# An antibody Fv against an addiction module component from Prolixibacter denitrificans

The starting antibody covered the N-terminal tip and first helix of this addiction module component, a surface where hydrophobic side chains lay among charged ones.

Target: MNISLMKKIVREVDKNQIPESFLKGRTIESEADLSAVVESYRETVGTVKSVKSDEDLNKDIQEWAAKGSDK

Starting Fv: VH: QVQLPESGPRLVKPSETLSLTCSVSGESITYLNVQWTWIRQHPGKGLEWIGNINRSGSANYSPSLKTRLTISIDTSKNQFYLRLNSATAADTAVYYCARALSVYLDDEYYPGDMLVWGQGTTVTVSS VL: DIVMTQSPLSLPVTPGEPASISCRSSQSLQHSEGTSLLDWYLQKPGQSPQLLIYLASTRESGVPDRFSGSGSGTYFTLKISRVEAEDVGVYYCMQALQLPLTFGQGTKVEIK

Backbone model:
């Protein structure tokens, strides 16, 4: 791990507000790895946000969290 | 959107304590890898880093101010603070709080880049 | 402390022309892996500073590509390929290698 990659990881995690729980167990050793993690997170959040009100969105987040808990 | 409004008295008398508050909104002050930072801008002299503090209360101070300086954090109020004792005219400046992202690598601290800045508050030290 | 020295301190420009600002450090800013830890900030009139470039040459998100940073070690340059009216303000370099963080004196860019 080098300082350039570490700064980029911290910046992308911050910019996308990625929770520590989403990062746990993942390995980021390159910019490509970082891009894949960010894309995976955005797809999860973006899907929930695309068609629903704030109230409906909150329900979908709870369902997503329950599914993640089963793994 | 993270915002960092500064507040406190705009006029401080010489020898008194300069006290400022930075109120963090839009996120928890306990967010990862953040160094909550104070920077000031003197009339006609540019920017000076004052110090920072992390979510656990560990602070770093500019050596030139260290003997008069305390930075503190209250996570329950989502705020961090600047206290500068024994104020003089040389402390007249615009004071900014800033949100910096830091990293540790190979046991070295890299204090990081200031990504979000408050709007600044002018403090004048004068009789 | 690492002393940062900017040149020029005042830079009058004509819109559409290029501009270049240099920054020198009293010690190398290069990390052992080869990356130099230098930031560029812009403070537009009446605004707080904003980050333009970090790691000497990496543009922050949303910064137009007419801004480019280069250099390593002790000498760094910020270039604006075609200056626009909204680019006026004071530009600062800052070393991000060690505490205390230290800034250059600033370069005031203004329209002729």
């Amino acid at each position: 791990m080098n300082i350039s990659l570490m700064k980029k990881i911290v910046r992308e995690v911050d910019k996308n507000q990625i929770p520590e729980s989403f990062l746990k167990g993942r390995t980021i050793e390159s910019e490509a790895d970082l891009s894949a993690v960010v894309e995976s997170y955005r797809e999860t959040v973006g899907t929930v946000k695309s068609v629903k009100s704030d109230e409906d969105l909150n329900k979908d987040i709870q369902e997503w969290a329950a599914k993640g808990s089963d793994k | 959107q993270v915002q960092l409004p500064e507040s406190g008295p705009r006029l401080v008398k010489p020898s008194e304590t300069l006290s400022l508050t930075c109120s963090v909104s839009g996120e928890s002050i306990t967010y990862l890898n953040v160094q909550w930072t104070w920077i000031r801008q003197h009339p006609g002299k540019g920017l000076e880093w004052i110090g920072n503090i992390n979510r656990s209360g560990s602070a770093n101070y500019s050596p030139s101010l260290k003997t008069r300086l305390t930075i503190s954090i209250d996570t329950s109020k989502n705020q961090f603070y600047l206290r500068l004792n024994s104020a003089t005219a040389a402390d007249t400046a615009v004071y900014y709080c800033a949100r910096a992202l830091s990293v540790y690598l190979d046991d070295e601290y890299y204090p990081g880049d200031m990504l979000v800045w408050g709007q600044g508050t002018t403090v004048t030290v004068s009789s | 402390d690492i002393v940062m020295t900017q040149s020029p301190l005042s830079l009058p420009v004509t819109p559409g022309e290029p501009a270049s600002i240099s920054c020198r450090s009293s010690q190398s800013l290069q990390h052992s892996e080869g990356t130099s830890l230098l930031d560029w900030y812009l403070q537009k009139p009446g605004q707080s500073p904003q980050l333009l470039i970090y790691l000497a040459s990496t543009r922050e998100s949303g910064v137009p590509d007419r801004f480019s940073g280069s250099g390593s070690g002790t000498y760094f340059t910020l270039k604006i390929s075609r200056v626009e009216a909204e680019d006026v303000g004071v530009y600062y370099c800052m070393q991000a290698l060690q505490l205390p963080l230290t800034f250059g004196q600033g370069t005031k860019v203004e329209i002729k």

Binder residues carry HC (heavy chain) or LC (light chain), and unprefixed residues are the target's; numbering is sequential along each chain. All structures, and all verdicts on binding, came from computation rather than experiment. Each design was compared with the baseline, the best one so far.

## HC Tyr31Lys + HC Leu115Arg

This pair, in CDR-H1 and CDR-H3, was predicted to be tolerated but brought no gain and was not kept. HC Lys31 formed a salt bridge with Asp14, which the tyrosine had only grazed. HC Arg115 still packed against Arg11 but put like charges together, perhaps cancelling the benefit.

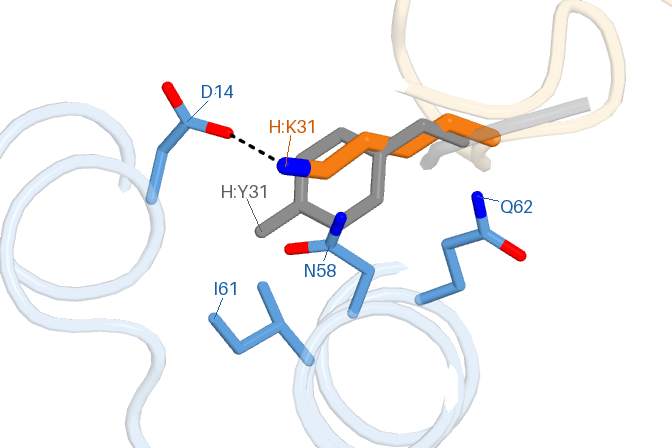
HC Tyr31Lys with Asp14, Asn58, Ile61 and Gln62; the old side chain is gray, the new one orange and the target's residues blue. Each close-up shows one of several predicted models, with close polar atoms joined by dashes; the text counts only contacts that most of the models share.

## HC Arg99Leu + HC Leu115Met

These CDR-H3 mutations were expected to hurt. No reliable pose emerged, but leucine could not have preserved the salt bridge from HC Arg99 to Asp14, a plausible cause. The effect of methionine, replacing a leucine that lay against Arg11, was unclear.

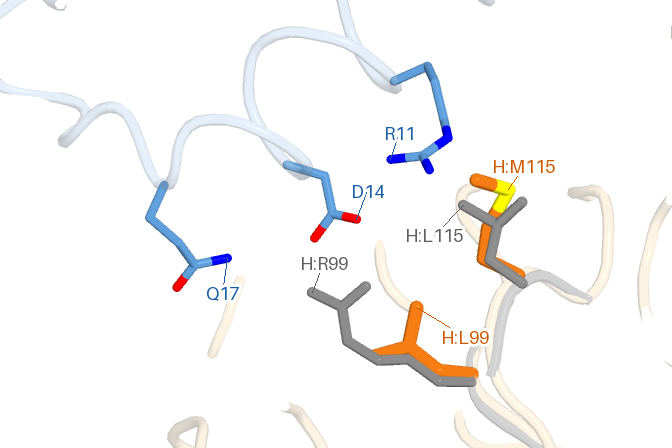
HC Arg99Leu + HC Leu115Met on the baseline pose, with Arg11, Asp14 and Gln17.

## HC Val103Gly + LC Thr35Asn

This CDR-H3 and CDR-L1 combination outperformed in silico and became the baseline. HC Val103 had packed against Ile3, Met6, Lys7 and Val10, whereas glycine only brushed Met6; LC Asn35 loosened the contact with Ser4.

The pose shifted, however. HC Tyr31 reached Gln17 and the Ile18 backbone, and HC Arg55 paired with Glu20. Shedding bulk may have let the antibody settle onto the loop beyond the helix.

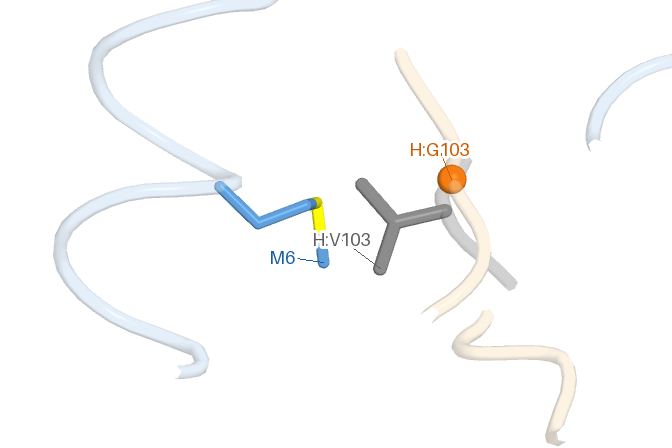
HC Val103Gly with Met6, the old binder overlaid on the new pose.

## HC Asn54Asp + LC Tyr54Lys

Together, these CDR-H2 and framework mutations were predicted to be severely damaging, and the complex could not be modelled confidently. HC Asn54 had hydrogen-bonded to the Ser69 backbone, and LC Tyr54 had packed against Lys7 and Arg11. Aspartate lacks the amide donor, and lysine would face two positive charges; either could have been responsible.

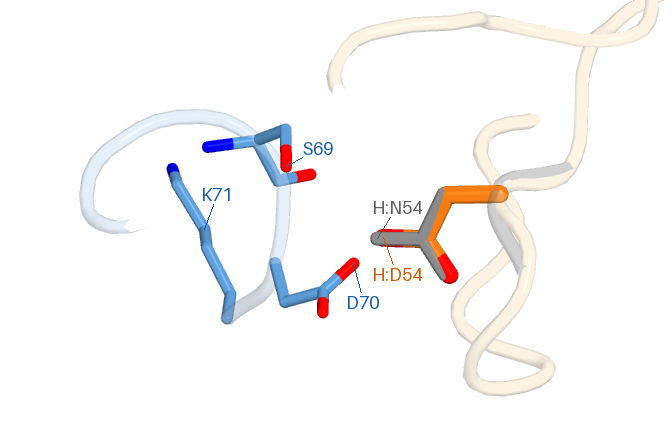
HC Asn54Asp on the baseline pose, with Ser69, Asp70 and Lys71.

## HC Tyr31Gln + HC Asp113Thr

Mutating these CDR-H1 and CDR-H3 positions was predicted to diminish binding sharply. The pose was uncertain, leaving only the old contacts to go on. HC Tyr31 had hydrogen-bonded to the Val13 and Ile18 backbones, and HC Asp113 had formed salt bridges with Lys7 and Arg11 that neutral threonine could not replace.

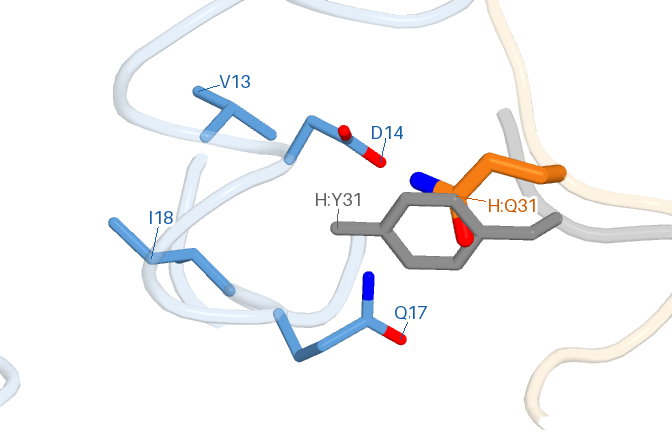
HC Tyr31Gln on the baseline pose, with Val13, Asp14, Gln17 and Ile18.

## HC Glu27Thr + HC Arg55His

These CDR-H1 and CDR-H2 mutations were expected to leave binding about unchanged, and the baseline stood. HC Thr27 removed a negative charge near Asp14, while HC His55 gave up the arginine's salt bridges to Glu20 and Asp70. The two effects may have balanced.

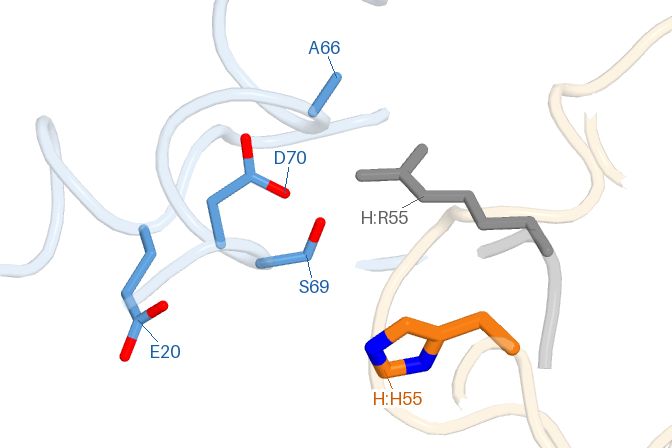
HC Arg55His with Glu20, Ala66, Ser69 and Asp70.

## HC Leu105His + LC His31Ser

With these changes in CDR-H3 and CDR-L1, the design underperformed in silico. HC His105 traded packing on Met1, Asn2 and Ile3 for a hydrogen bond to the Met1 backbone, and LC Ser31 lost touch with Ile3. Although LC Asn35 moved onto Ile3, that hydrophobic residue was probably less well covered.

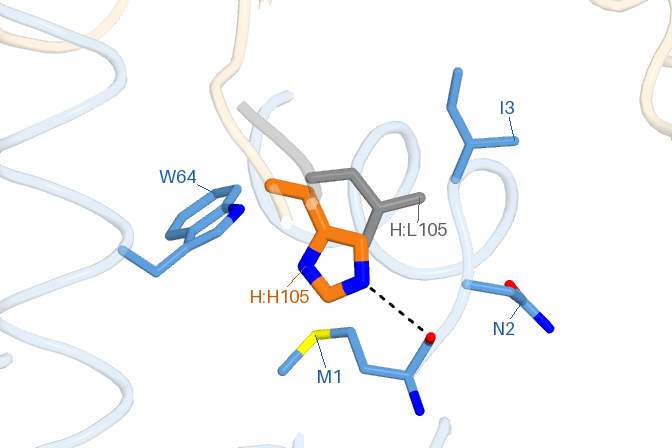
HC Leu105His with Met1, Asn2, Ile3 and Trp64.

## HC Leu32Phe + LC Glu33Asp

This CDR-H1 and CDR-L1 pair was predicted to boost binding and was carried forward. HC Leu32 had packed only on Glu20, but the broader ring also covered Val13, Pro19 and Leu23, likely burying more nonpolar surface. The shorter LC Asp33 kept the hydrogen bond to the Ile3 backbone. As the pose shifted, HC Tyr104 met Ile9 and HC Leu105 left the N-terminus.

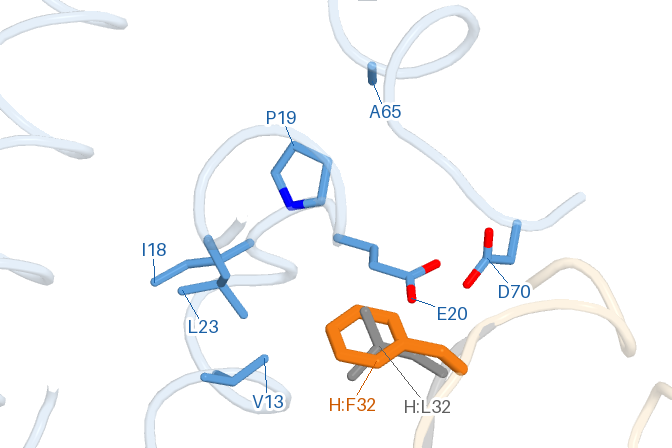
HC Leu32Phe with Val13, Pro19, Glu20 and Leu23.

## HC Phe32Ile + HC Leu101Trp

These CDR-H1 and CDR-H3 replacements were expected to hurt badly. HC Ile32 abandoned the patch the ring had covered, barely reaching Glu20. HC Leu101 had lain against Val10, Arg11 and Asp14, but in the shifted pose tryptophan kept only Val10, suggesting it was too bulky.

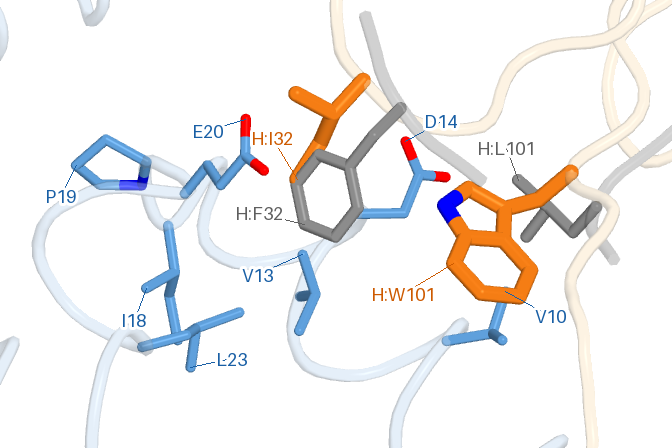
HC Phe32Ile + HC Leu101Trp with Val10, Val13, Asp14, Pro19, Glu20 and Leu23.

## HC Thr30Asp + HC Tyr31Ser + HC Leu101Phe

Two CDR-H1 mutations and one in CDR-H3 were predicted to impair binding greatly. HC Ser31, presumably too short, lost the tyrosine's backbone hydrogen bonds and its packing on Gln17. HC Phe101 kept the leucine's partners, and HC position 30 made no stable contact either way. The pose moved, taking HC Phe32 off Pro19.

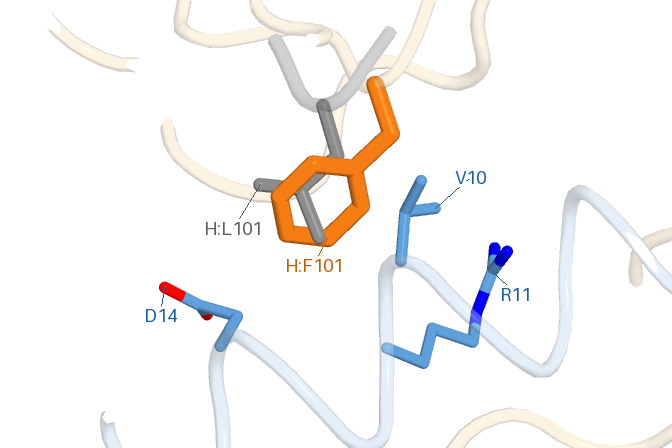
HC Leu101Phe with Val10, Arg11 and Asp14.

## HC Phe32Trp + HC Asp107Gly

This CDR-H1 and CDR-H3 design was predicted to be tolerated, without displacing the baseline. HC Trp32 covered the same patch as phenylalanine and added a hydrogen bond to the Ile18 backbone, so there was apparently room for a larger ring. HC position 107 had no lasting contact before or after.

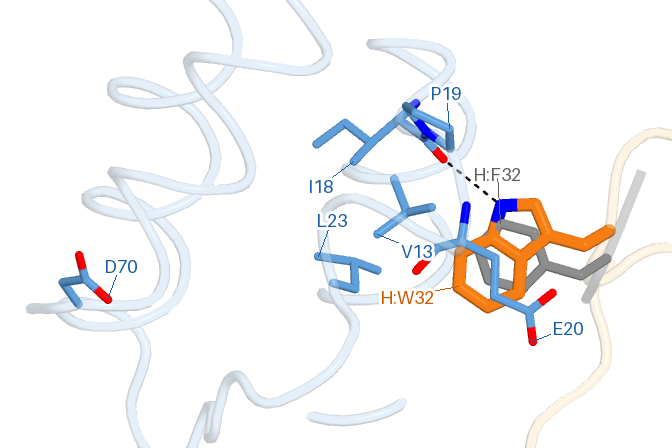
HC Phe32Trp with Val13, Ile18, Pro19, Glu20 and Leu23.

## HC Tyr31Arg + HC Val34Ile

Both in CDR-H1, these mutations were predicted to be advantageous and set a new baseline. HC Arg31 preserved the tyrosine's contacts with Val13, Gln17 and Ile18 while adding a salt bridge to Asp14, a likely benefit of its long, charged, donor-rich side chain. HC Ile34, like the valine, made no consistent contact, though an indirect contribution remained possible. HC Leu105 returned to the N-terminus.

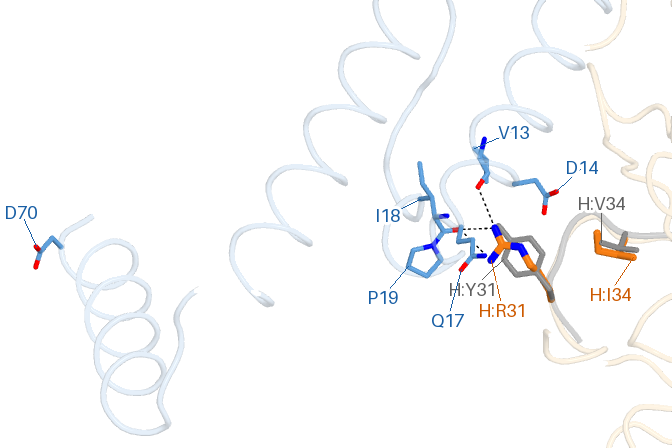
HC Tyr31Arg + HC Val34Ile with Val13, Asp14, Gln17 and Ile18.

## HC Leu105Val + HC Tyr109Ile + LC Thr58Asn

This trio, spanning CDR-H3 and CDR-L2, was predicted to improve binding and was adopted. HC Val105 kept Ile3 and exchanged Met1 and Asn2 for Met6, perhaps a better hydrophobic match. HC position 109 stayed out of steady contact, and LC Asn58 just reached Ser4. Elsewhere, HC Asp113 packed on Lys7 and LC His31 on Ile3. No single mutation could be credited.

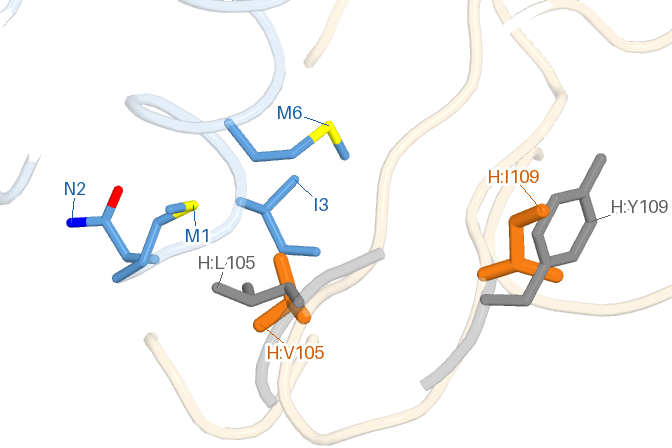
HC Leu105Val + HC Tyr109Ile with Met1, Asn2, Ile3 and Met6.

## HC Asp113Asn + LC His31Lys

The design carrying these CDR-H3 and CDR-L1 mutations underperformed by a wide margin in silico, with no trustworthy pose. Asparagine matched the shape of HC Asp113 but lacked the charge that had paired with Lys7 and Arg11. Replacing LC His31, which had rested on Ile3, may also have contributed.

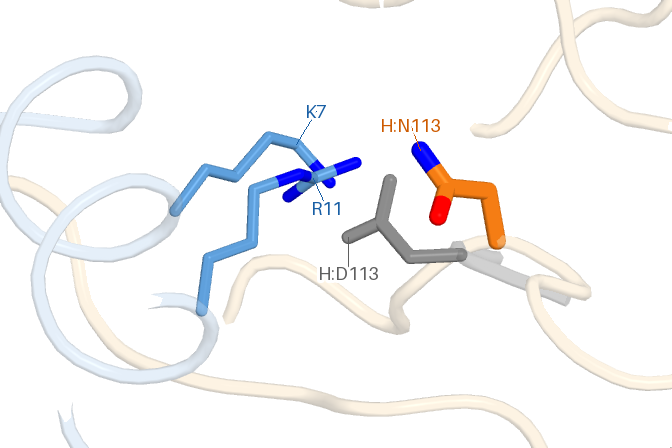
HC Asp113Asn on the baseline pose, with Lys7 and Arg11.

## HC Leu101Phe + LC Asp33Phe

Placing phenylalanine in both CDR-H3 and CDR-L1 was predicted to be highly damaging. HC Phe101 kept Val10 and Asp14 but lost Arg11, as did the packing of HC Asp113. LC Phe33, with no side-chain acceptor, forfeited the hydrogen bond to the Ile3 backbone and the packing on Asn2 and Ile3.

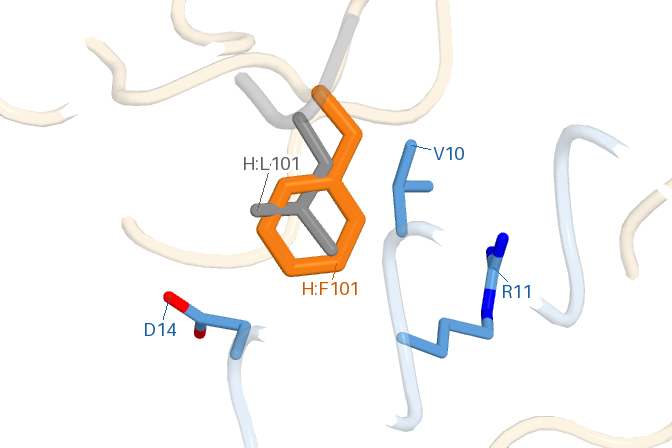
HC Leu101Phe with Val10, Arg11 and Asp14.

## HC Leu101Phe + LC Asp33Ile

The same CDR-H3 mutation with isoleucine in CDR-L1 was expected to hurt. HC Phe101 exchanged Arg11 for Val13, LC Ile33 lost the aspartate's hold on the N-terminus, and HC Tyr110 came off Met6. The start of the helix, with its free backbone amides, probably favored an acidic partner.

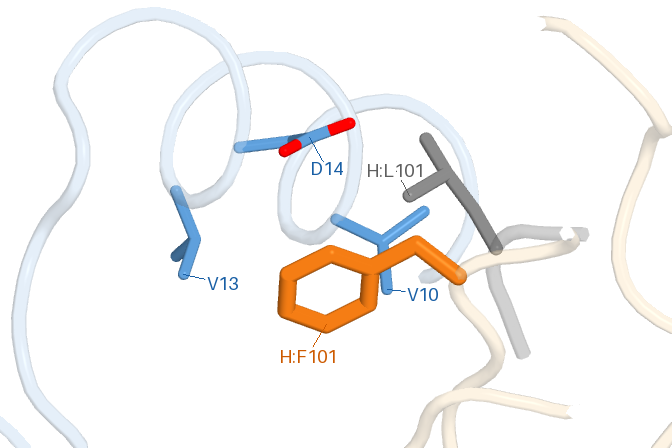
HC Leu101Phe with Val10, Val13 and Asp14, the old binder overlaid on the new pose.

## HC Arg99Met + HC Tyr104Phe

Binding was predicted to diminish with these CDR-H3 mutations. HC Met99 only skimmed Asp14, while HC Phe104 stayed as marginal to Met1 and Met6 as the tyrosine, making the lost salt bridge the likelier cause. Packing on Lys7 and Arg11 also thinned, though HC Glu27 reached Gln17 and HC Asn33 met Val10.

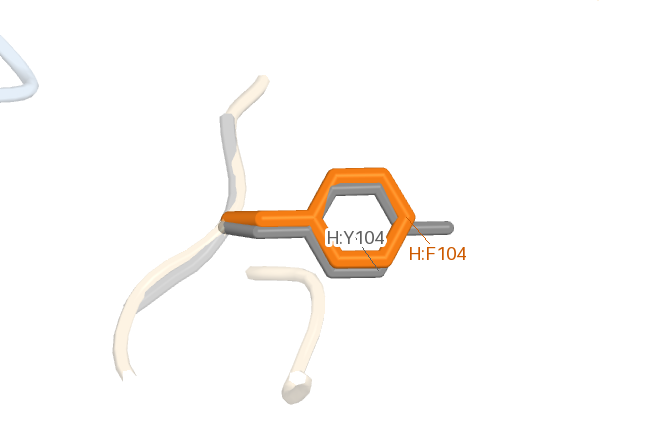
HC Tyr104Phe, with no target residue near enough to draw.

## HC Phe32Tyr + LC Tyr54Arg

This CDR-H1 and framework pair was predicted to impair binding. HC Tyr32 retained the ring's contacts and added packing and a backbone hydrogen bond at Ile18. LC Arg54, however, replaced packing on Lys7 and Arg11 with a positive charge beside Arg11, so repulsion was the more plausible explanation.

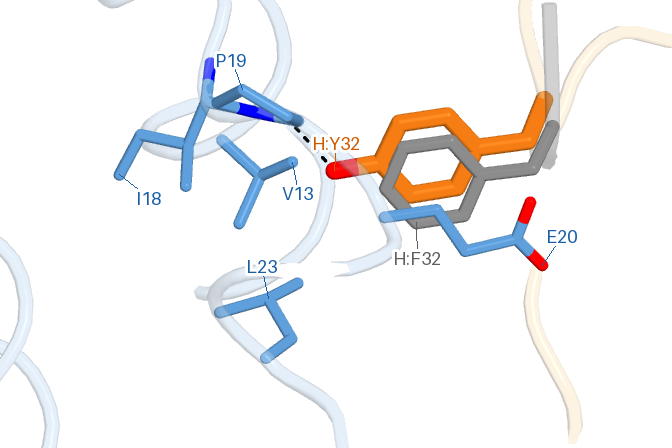
HC Phe32Tyr with Val13, Ile18, Pro19, Glu20 and Leu23.

## The final design

The best design carried HC Tyr31Arg + HC Leu32Phe + HC Val34Ile + HC Val103Gly + HC Leu105Val + HC Tyr109Ile + LC Glu33Asp + LC Thr35Asn + LC Thr58Asn. It far outperformed the start in silico, with a confidently modelled interface.

Final Fv: VH: QVQLPESGPRLVKPSETLSLTCSVSGESITRFNIQWTWIRQHPGKGLEWIGNINRSGSANYSPSLKTRLTISIDTSKNQFYLRLNSATAADTAVYYCARALSGYVDDEIYPGDMLVWGQGTTVTVSS VL: DIVMTQSPLSLPVTPGEPASISCRSSQSLQHSDGNSLLDWYLQKPGQSPQLLIYLASNRESGVPDRFSGSGSGTYFTLKISRVEAEDVGVYYCMQALQLPLTFGQGTKVEIK

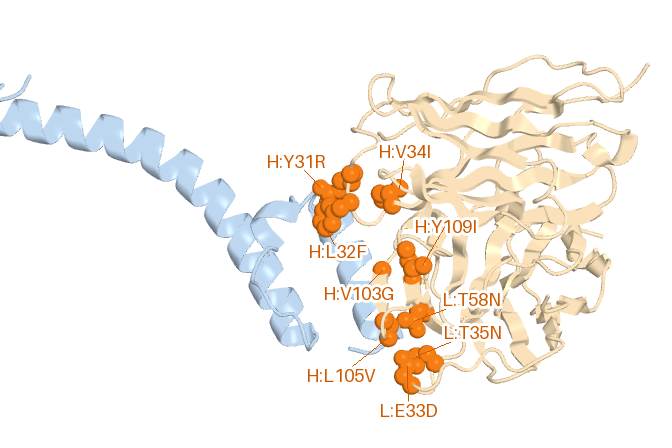
The final complex, with the target pale blue, the binder pale orange and the mutated side chains as orange spheres.

## What the predictions favored

Mutations always came in groups, so each positional preference was an inference. Along the helix, the predictions favored complementary charge: HC Arg99 against Asp14, and HC Asp113 and LC Glu60 against the Lys7 and Arg11 patch. Leucine suited HC 101, over Val10, and tyrosine suited LC 54.

Beyond the helix, they favored an aromatic ring at HC 32, on Val13, Pro19 and Leu23. HC 31 did best with a long donor, arginine, reaching the Val13 and Ile18 backbones; its salt bridge to Asp14 did not persist in the final model. At the N-terminus, they favored an acid at LC 33 and packing around Ile3 from HC Val105, HC Tyr110 and LC His31, with glycine nearby at HC 103.

The changes to avoid were those recurring in designs predicted to bind more weakly: neutralizing HC 99 or HC 113, or putting an aromatic at HC 101, a hydrophobic residue at LC 33 or a positive charge at LC 54.